User: How can a small binder cover a helical surface where leucines and isoleucines lie among charged side chains, without burying a charge unpaired? My target is a mobilization protein from Eubacteriales, possibly one domain of it.

Target sequence: MRSKTLGINVRVTPEEKEKLLKNADYCALSLSEYLRRLGLEMNVEATVREKDYRLFRQLKQLRAAIPQLEKDEIIRCIDAILKELR

Starting minibinder, 71 residues: SRPRLTDRELTRRAERIARRYMPDLTPAQRRRFVRAYKRAYNAGFTDLLLRILVVAAEILALTGDFNFNFH

Folding the sequences together gives this model.
Amino acid sequence: MRSKTLGINVRVTPEEKEKLLKNADYCALSLSEYLRRLGLEMNVEATVREKDYRLFRQLKQLRAAIPQLEKDEIIRCIDAILKELR
Amino acid sequence: SRPRLTDRELTRRAERIARRYMPDLTPAQRRRFVRAYKRAYNAGFTDLLLRILVVAAEILALTGDFNFNFH
Repeated sequence: MRSKTLGINVRVTPEEKEKLLKNADYCALSLSEYLRRLGLEMNVEATVREKDYRLFRQLKQLRAAIPQLEKDEIIRCIDAILKELR
Repeated sequence: SRPRLTDRELTRRAERIARRYMPDLTPAQRRRFVRAYKRAYNAGFTDLLLRILVVAAEILALTGDFNFNFH
């Protein structure tokens, strides 16, 4: 396959679309390219661990909770996550 | 596996990420992030793990006390 010539349609809720667009923009990718890389990388990297997805969910929850957390709590949570990446 | 970036391309990518998502880092703090990002990339981190690293750094930058220790 020399170029991308086929399309895939995915129906999403308005909330899902907003989140997907934000995640793609965070990576400096178009939504299409973001979704393509995410899907293909998961297929290619069959060893993606459940721990890695849990850490990402925990990190997103932490980001949403920042207004309610003390600075030291935030730093401690991040340090724990970073240690688990190693 | 994905195509590998050259060292120069990897540095530019890490610096672009830092400037876009953590624009208030000092030059020293940015260098620390860039080094950590490049080490993770060269250690074979998946895009998911690299993204976790970036978001963790972004959150630390928001605290104003970029205590980013990843080696």

Expert: All structures and binding outcomes here are computed predictions, not measurements. The starting binder lays its third helix along the target, with Ile52 and Ile59 meeting target Leu59 and its neighbors. In the binder's tail, Phe70 covers target Leu82 and Leu85.

User: What does Asn67Glu+Phe70Arg do to the binder?

Expert: Predicted affinity decreases sharply. In the tail, Asn67 only grazes target Ile75 and Asp79, while Phe70 covers the leucines. Both become charged, which may suit this surface poorly, but the variant has no reliable modeled placement.

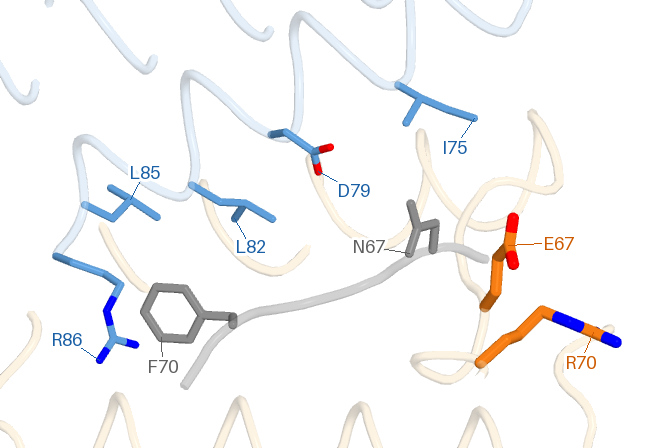
Asn67Glu+Phe70Arg overlaid on the earlier pose near target Asp79, Leu82 and Leu85, with old side chains gray, new ones orange and target residues blue. Here and below, any dashes link polar atoms that lie close in one sampled model; the text follows the consensus of the predictions, so the two can differ.

User: And Leu53Phe+Ala56Leu, in the third helix?

Expert: The calculation strongly disfavors it. Leu53 skims target Leu82 and Leu85, and Ala56 sits against target Ile78 and Leu82. Larger side chains could push the helices apart, though the new contacts are uncertain.

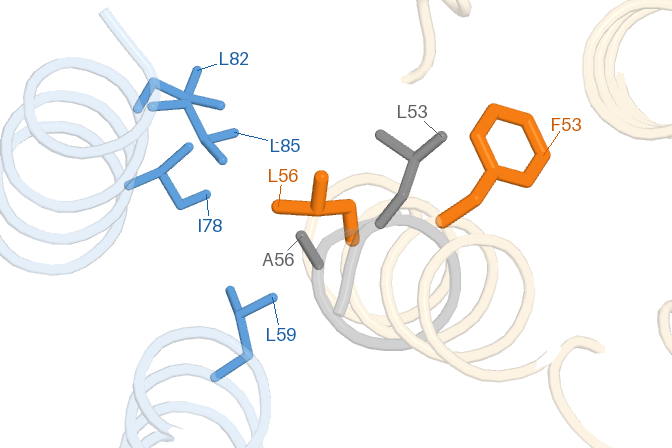
Leu53Phe+Ala56Leu beside target Ile78, Leu82 and Leu85.

User: What about Tyr21Val+Leu60Phe?

Expert: This pair is predicted to destabilize the complex greatly. Tyr21, in the first helix, rests on target Tyr26, and third-helix Leu60 meets target Ile75 and Ile78. No dependable arrangement emerges, so lost aromatic contact and crowding are only possible explanations.

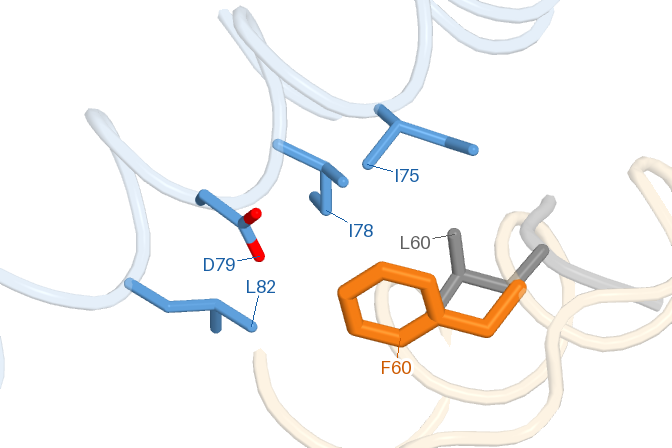
Leu60Phe with target Ile75, Ile78, Asp79 and Leu82.

User: How does Ile52Phe+Glu58Val fare?

Expert: Predicted affinity drops steeply. Ile52 fits among target Leu55, Phe56, Leu59 and Leu85, while Glu58 hydrogen-bonds to target Tyr26. A ring may not fit there, and valine cannot make that bond, but the variant's geometry is unresolved.

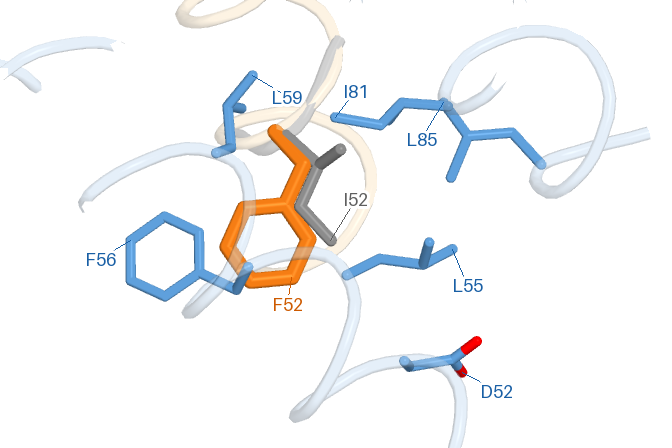
Ile52Phe overlaid on the earlier pose among target Leu55, Phe56, Leu59 and Leu85.

User: And Tyr21His+Ile59Asp?

Expert: It is heavily disfavored by the calculation, with no trustworthy placement. Histidine changes the ring facing target Tyr26. Aspartate replaces an isoleucine surrounded by target Leu59, Arg63, Ile66 and Ile78, where burying a carboxylate is probably costly.

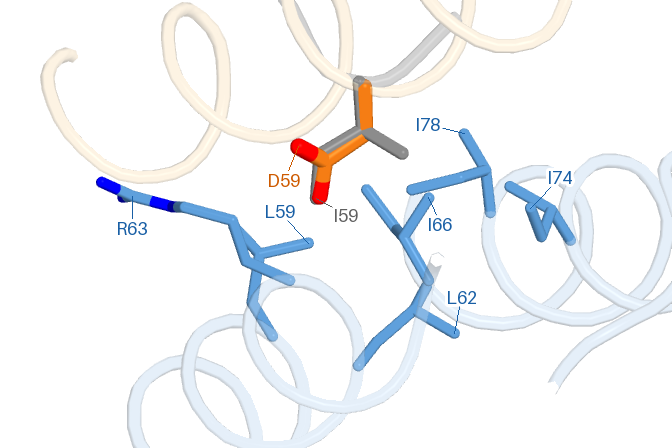
Ile59Asp overlaid on the earlier pose among target Leu59, Arg63, Ile66 and Ile78.

User: What happens with Val55Leu+Asp65Glu?

Expert: Predicted affinity increases greatly, making this the current lead. Val55 contacts target Leu59, whereas leucine also reaches target Phe56 and Lys60. In the tail, Glu65 settles against target Ile75, which aspartate only brushes. The binder shifts: its Ile59 trades target Ile66 for target Leu62, and its own Leu62 picks up target Ile66. Extra reach with similar chemistry plausibly helps, though neither mutation is isolated.

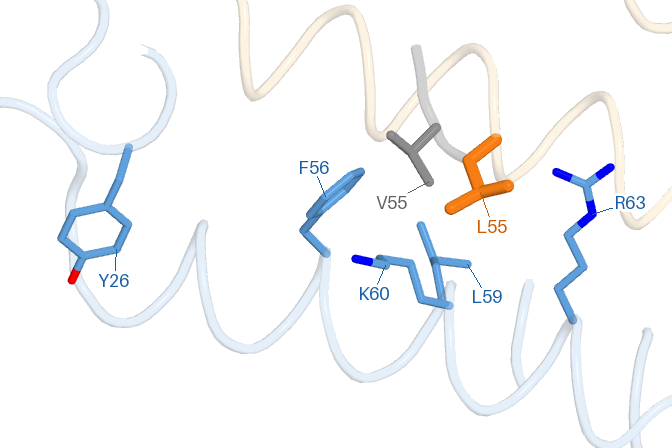
Val55Leu facing target Phe56, Leu59 and Lys60.

User: On that lead, what does Ile52Ala+Thr63Gly do?

Expert: It is predicted to destabilize the complex substantially. Ile52 engages target Asp52, Phe56, Leu59 and Leu85, and alanine retains only faint contact. At the helix end, glycine loses Thr63's contact with target Ile74 and its backbone hydrogen bond to target Lys71. Reduced packing is a likely cause.

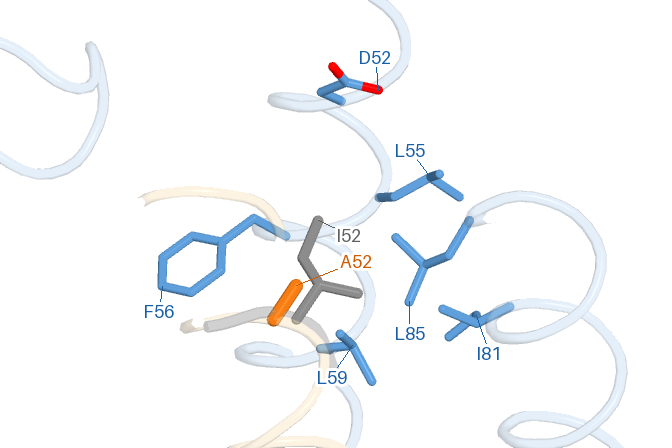
Ile52Ala among target Asp52, Phe56, Leu59 and Leu85.

User: And Leu53Asp+Thr63Ile?

Expert: Predicted affinity decreases markedly, and the binding geometry becomes uncertain. Aspartate brings charge to a position bordering target Leu82 and Leu85, which may be costly. Isoleucine replaces the threonine beside target Lys71 and Ile74, but its share cannot be separated here.

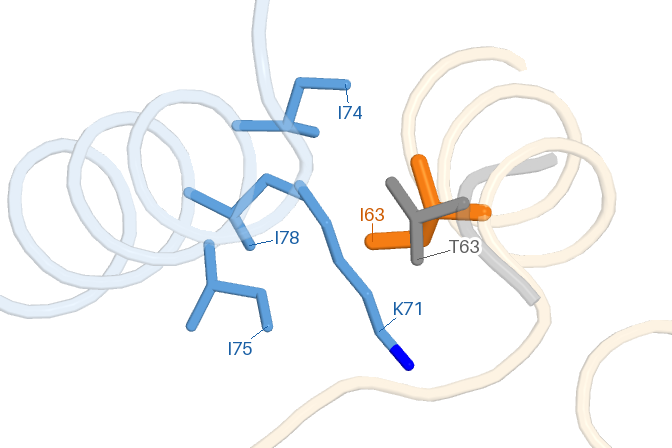
Thr63Ile near target Lys71, Ile74, Ile75 and Ile78.

User: What about Leu48Asn+Phe70Asp?

Expert: The calculation strongly disfavors this variant. Leu48, early in the third helix, contacts target Val48, Asp52 and Phe56, while Phe70 covers target Leu82 and Leu85. Polar replacements presumably sacrifice hydrophobic burial, although no reliable complex shows it.

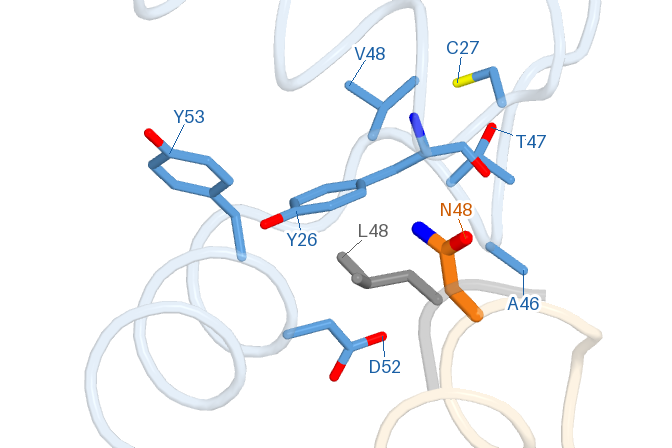
Leu48Asn near target Val48, Asp52 and Tyr53.

User: How about Thr63Glu+Glu65Tyr?

Expert: Predicted affinity falls a long way. Local contacts don't explain it: Glu63 keeps threonine's interactions, and Tyr65 meets target Lys71 as well as Ile75. Losses elsewhere may matter, as binder Ile59, Leu60 and Leu62 part from target Leu62, Ile75 and Ile66, respectively.

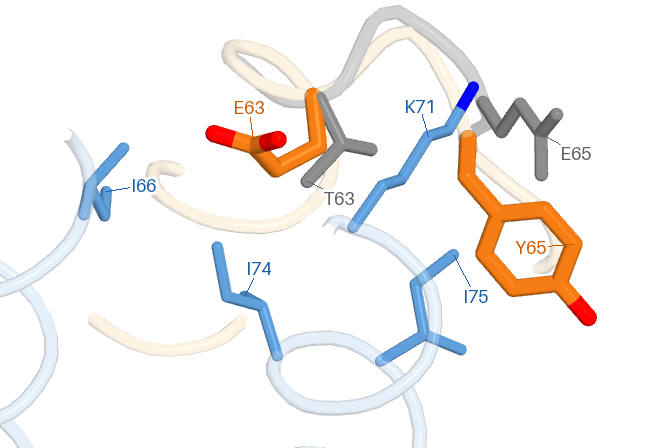
Thr63Glu+Glu65Tyr near target Lys71, Ile74 and Ile75, with the old binder overlaid on the new pose.

User: And Leu48Val+Glu58Ala?

Expert: A large destabilization is predicted. Valine loses leucine's contacts with target Val48 and Phe56 and scarcely reaches target Asp52. Alanine removes the salt bridge that Glu58 makes with target Arg63 in the current lead, and binder Leu62 leaves target Ile66. Either replacement may be too short.

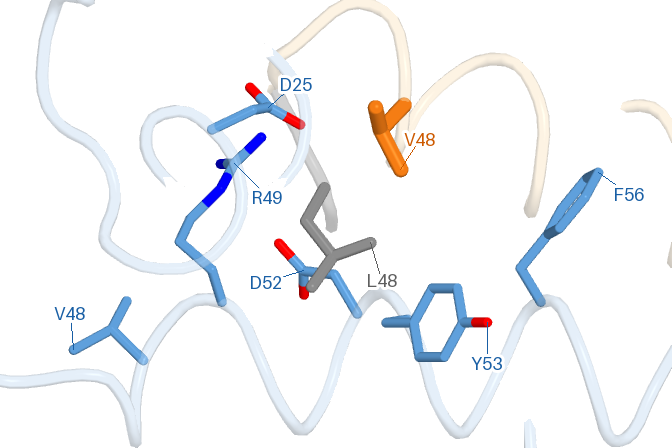
Leu48Val beside target Val48, Asp52 and Phe56.

User: What does Ala56Glu+Leu62Ile give?

Expert: It gives a large decrease in predicted affinity, without a well-defined placement. Ala56 faces target Leu59 and Ile78, probably a poor home for a longer, charged side chain. Isoleucine also alters the shape presented to target Ile66.

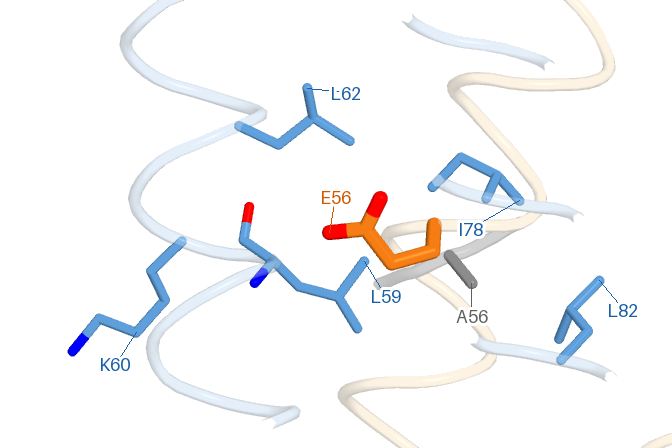
Ala56Glu overlaid on the earlier pose near target Leu59, Ile78 and Leu82.

User: And Ile59Ala+Phe70Gly?

Expert: This is strongly disfavored by the calculation. Ile59 lies among target Leu59, Leu62, Arg63 and Ile78, and Phe70 against target Leu82 and Leu85. Truncating both likely uncovers hydrophobic surface, though the resulting arrangement is unclear.

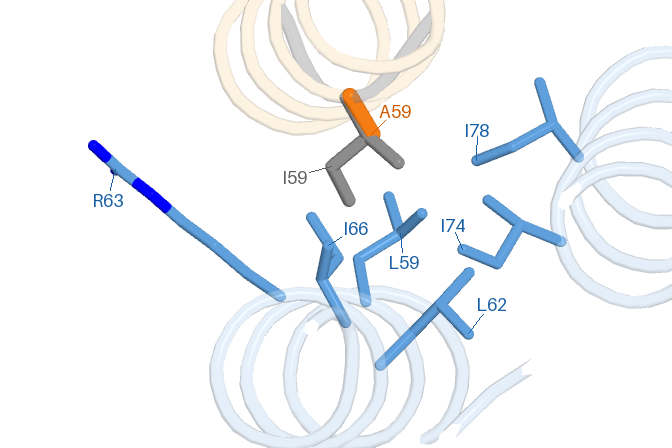
Ile59Ala overlaid on the earlier pose among target Leu59, Leu62, Arg63 and Ile78.

User: How does Leu55Tyr+Ala56Gly compare?

Expert: Predicted affinity is far below the current lead's, and the variant cannot be placed reliably. Tyrosine may be too bulky where leucine meets target Phe56, Leu59 and Lys60. Glycine removes the methyl facing target Leu59 and Ile78 and could loosen the helix.

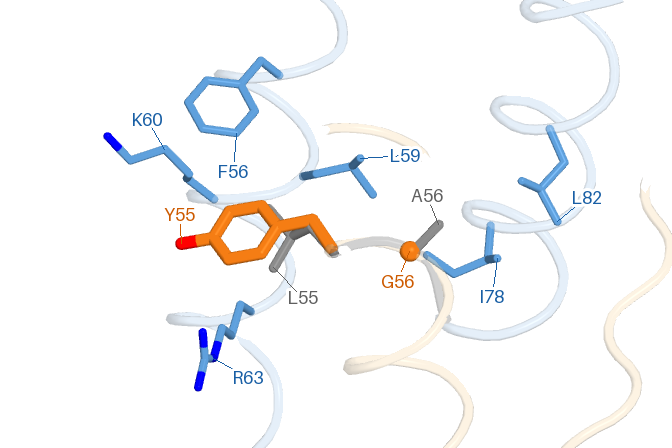
Leu55Tyr+Ala56Gly overlaid on the earlier pose near target Phe56, Leu59, Lys60 and Ile78.

User: What about Leu49Gln+His71Asp?

Expert: The pair is predicted to stabilize the complex and joins the current lead. Leu49 simply rests against target Asp52. In a shifted pose, glutamine keeps that contact, hydrogen-bonds to the aspartate and reaches target Leu85. The terminal residue only brushes target Arg86, before and after. An amide plausibly suits the carboxylate better than leucine does, but either mutation could contribute.

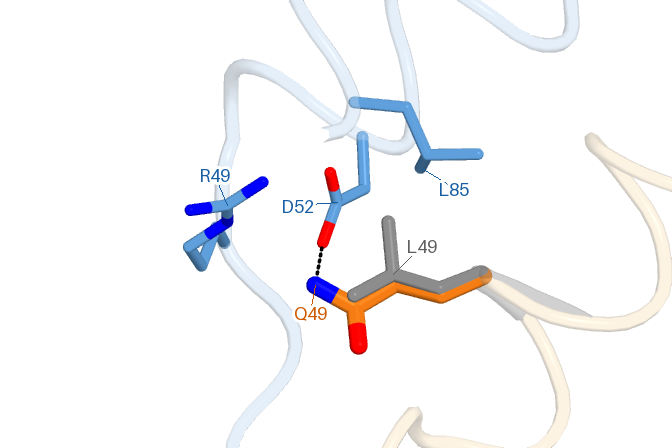
Leu49Gln near target Arg49, Asp52 and Leu85, with the old binder overlaid on the new pose.

User: And Thr63Ile+Glu65Asp?

Expert: Predicted affinity is essentially unchanged, so neither is kept. Ile63 preserves threonine's interactions with target Lys71 and Ile74 and adds target Ile66. Asp65 lies against target Ile75, which Glu65 only skims in this lead. Other contacts appear too, including binder Leu55 with target Lys60, so the contacts alone don't explain the tie.

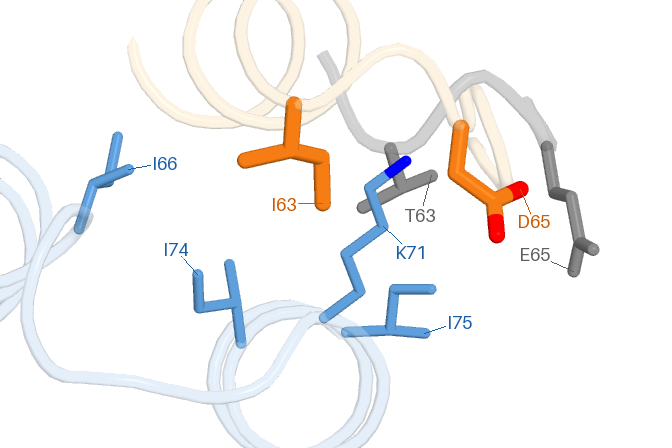
Thr63Ile+Glu65Asp beside target Ile66, Lys71, Ile74 and Ile75.

User: What happens with Arg51Ala+Thr63Gly?

Expert: The calculation is about neutral, and the current lead stays. Alanine largely gives up Arg51's contact with target Phe56. Glycine loses the backbone hydrogen bond to target Lys71 and most local packing. New contacts may compensate: binder Leu55 reaches target Tyr26, and binder Ile59 reaches target Ile66.

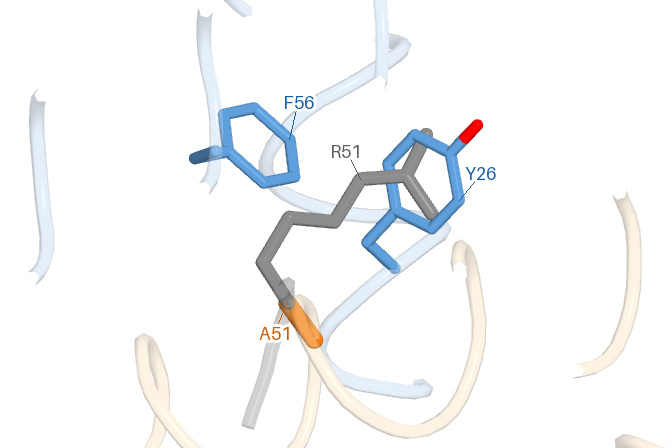
Arg51Ala beside target Tyr26 and Phe56.

User: And Asp47Arg+Thr63Ile?

Expert: Predicted affinity increases, and both mutations are kept. At the start of the third helix, Asp47's salt bridge with target Arg37 gives way to an arginine hydrogen bond with the backbone of target Leu29. Ile63 again adds target Ile66. As the pose shifts, binder Leu55 and Glu65 gain target Lys60 and Ile75, while binder Ala56 and Leu60 lose target Ile78 and Ile75, respectively. Thr63Ile brings no gain in its other pairings, which suggests a role for Arg47 or the combination.

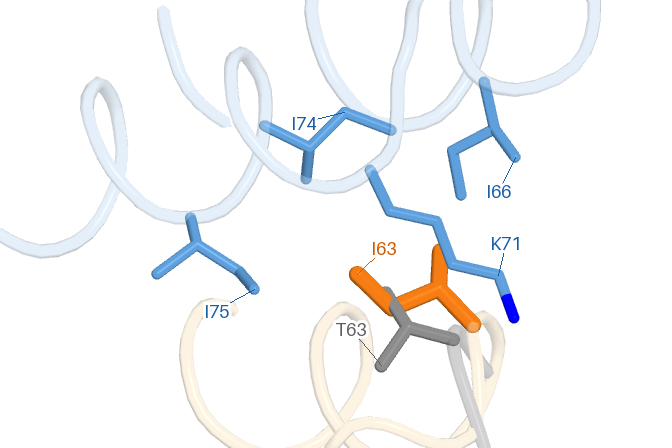
Thr63Ile near target Ile66, Lys71 and Ile74, with the old binder overlaid on the new pose.

User: Which design ranks highest, and what does this target want?

Expert: The best carries Asp47Arg+Leu49Gln+Val55Leu+Thr63Ile+Asp65Glu+His71Asp, with a confidently modeled interface and predicted affinity far above the start's.

Its sequence: SRPRLTDRELTRRAERIARRYMPDLTPAQRRRFVRAYKRAYNAGFTRLQLRILVLAAEILALIGEFNFNFD

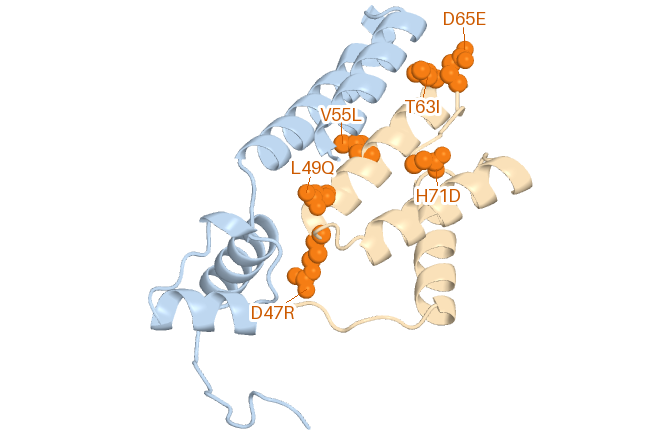
The final complex, with the target pale blue, the binder pale orange and side chains that differ from the start as orange spheres.

The predictions favor a closely fitted aliphatic face on the binder's third helix, though paired mutations make each position's preference an inference. Leu48, Ile52 and Leu55 cover target Phe56, Ile59 and Leu60 meet target Ile78, and a small Ala56 fits against target Leu59 and Leu82. In the tail, aromatic Phe70 covers target Leu82 and Leu85. Ile63 extends the helical face to target Ile66 and Ile74, although that position appears more tolerant.

Around this core, the favored design supplies polar partners: Arg47 for the backbone of target Leu29, Gln49 for target Asp52, Glu58 for target Arg63 and Glu65 for target Lys71. The predictions disfavor variants that put charge at binder positions 53, 56, 59 or 70, shorten Leu48, Ile52 or Ile59, change the size of Ala56, or add aromatic rings at 52, 53, 55 or 60.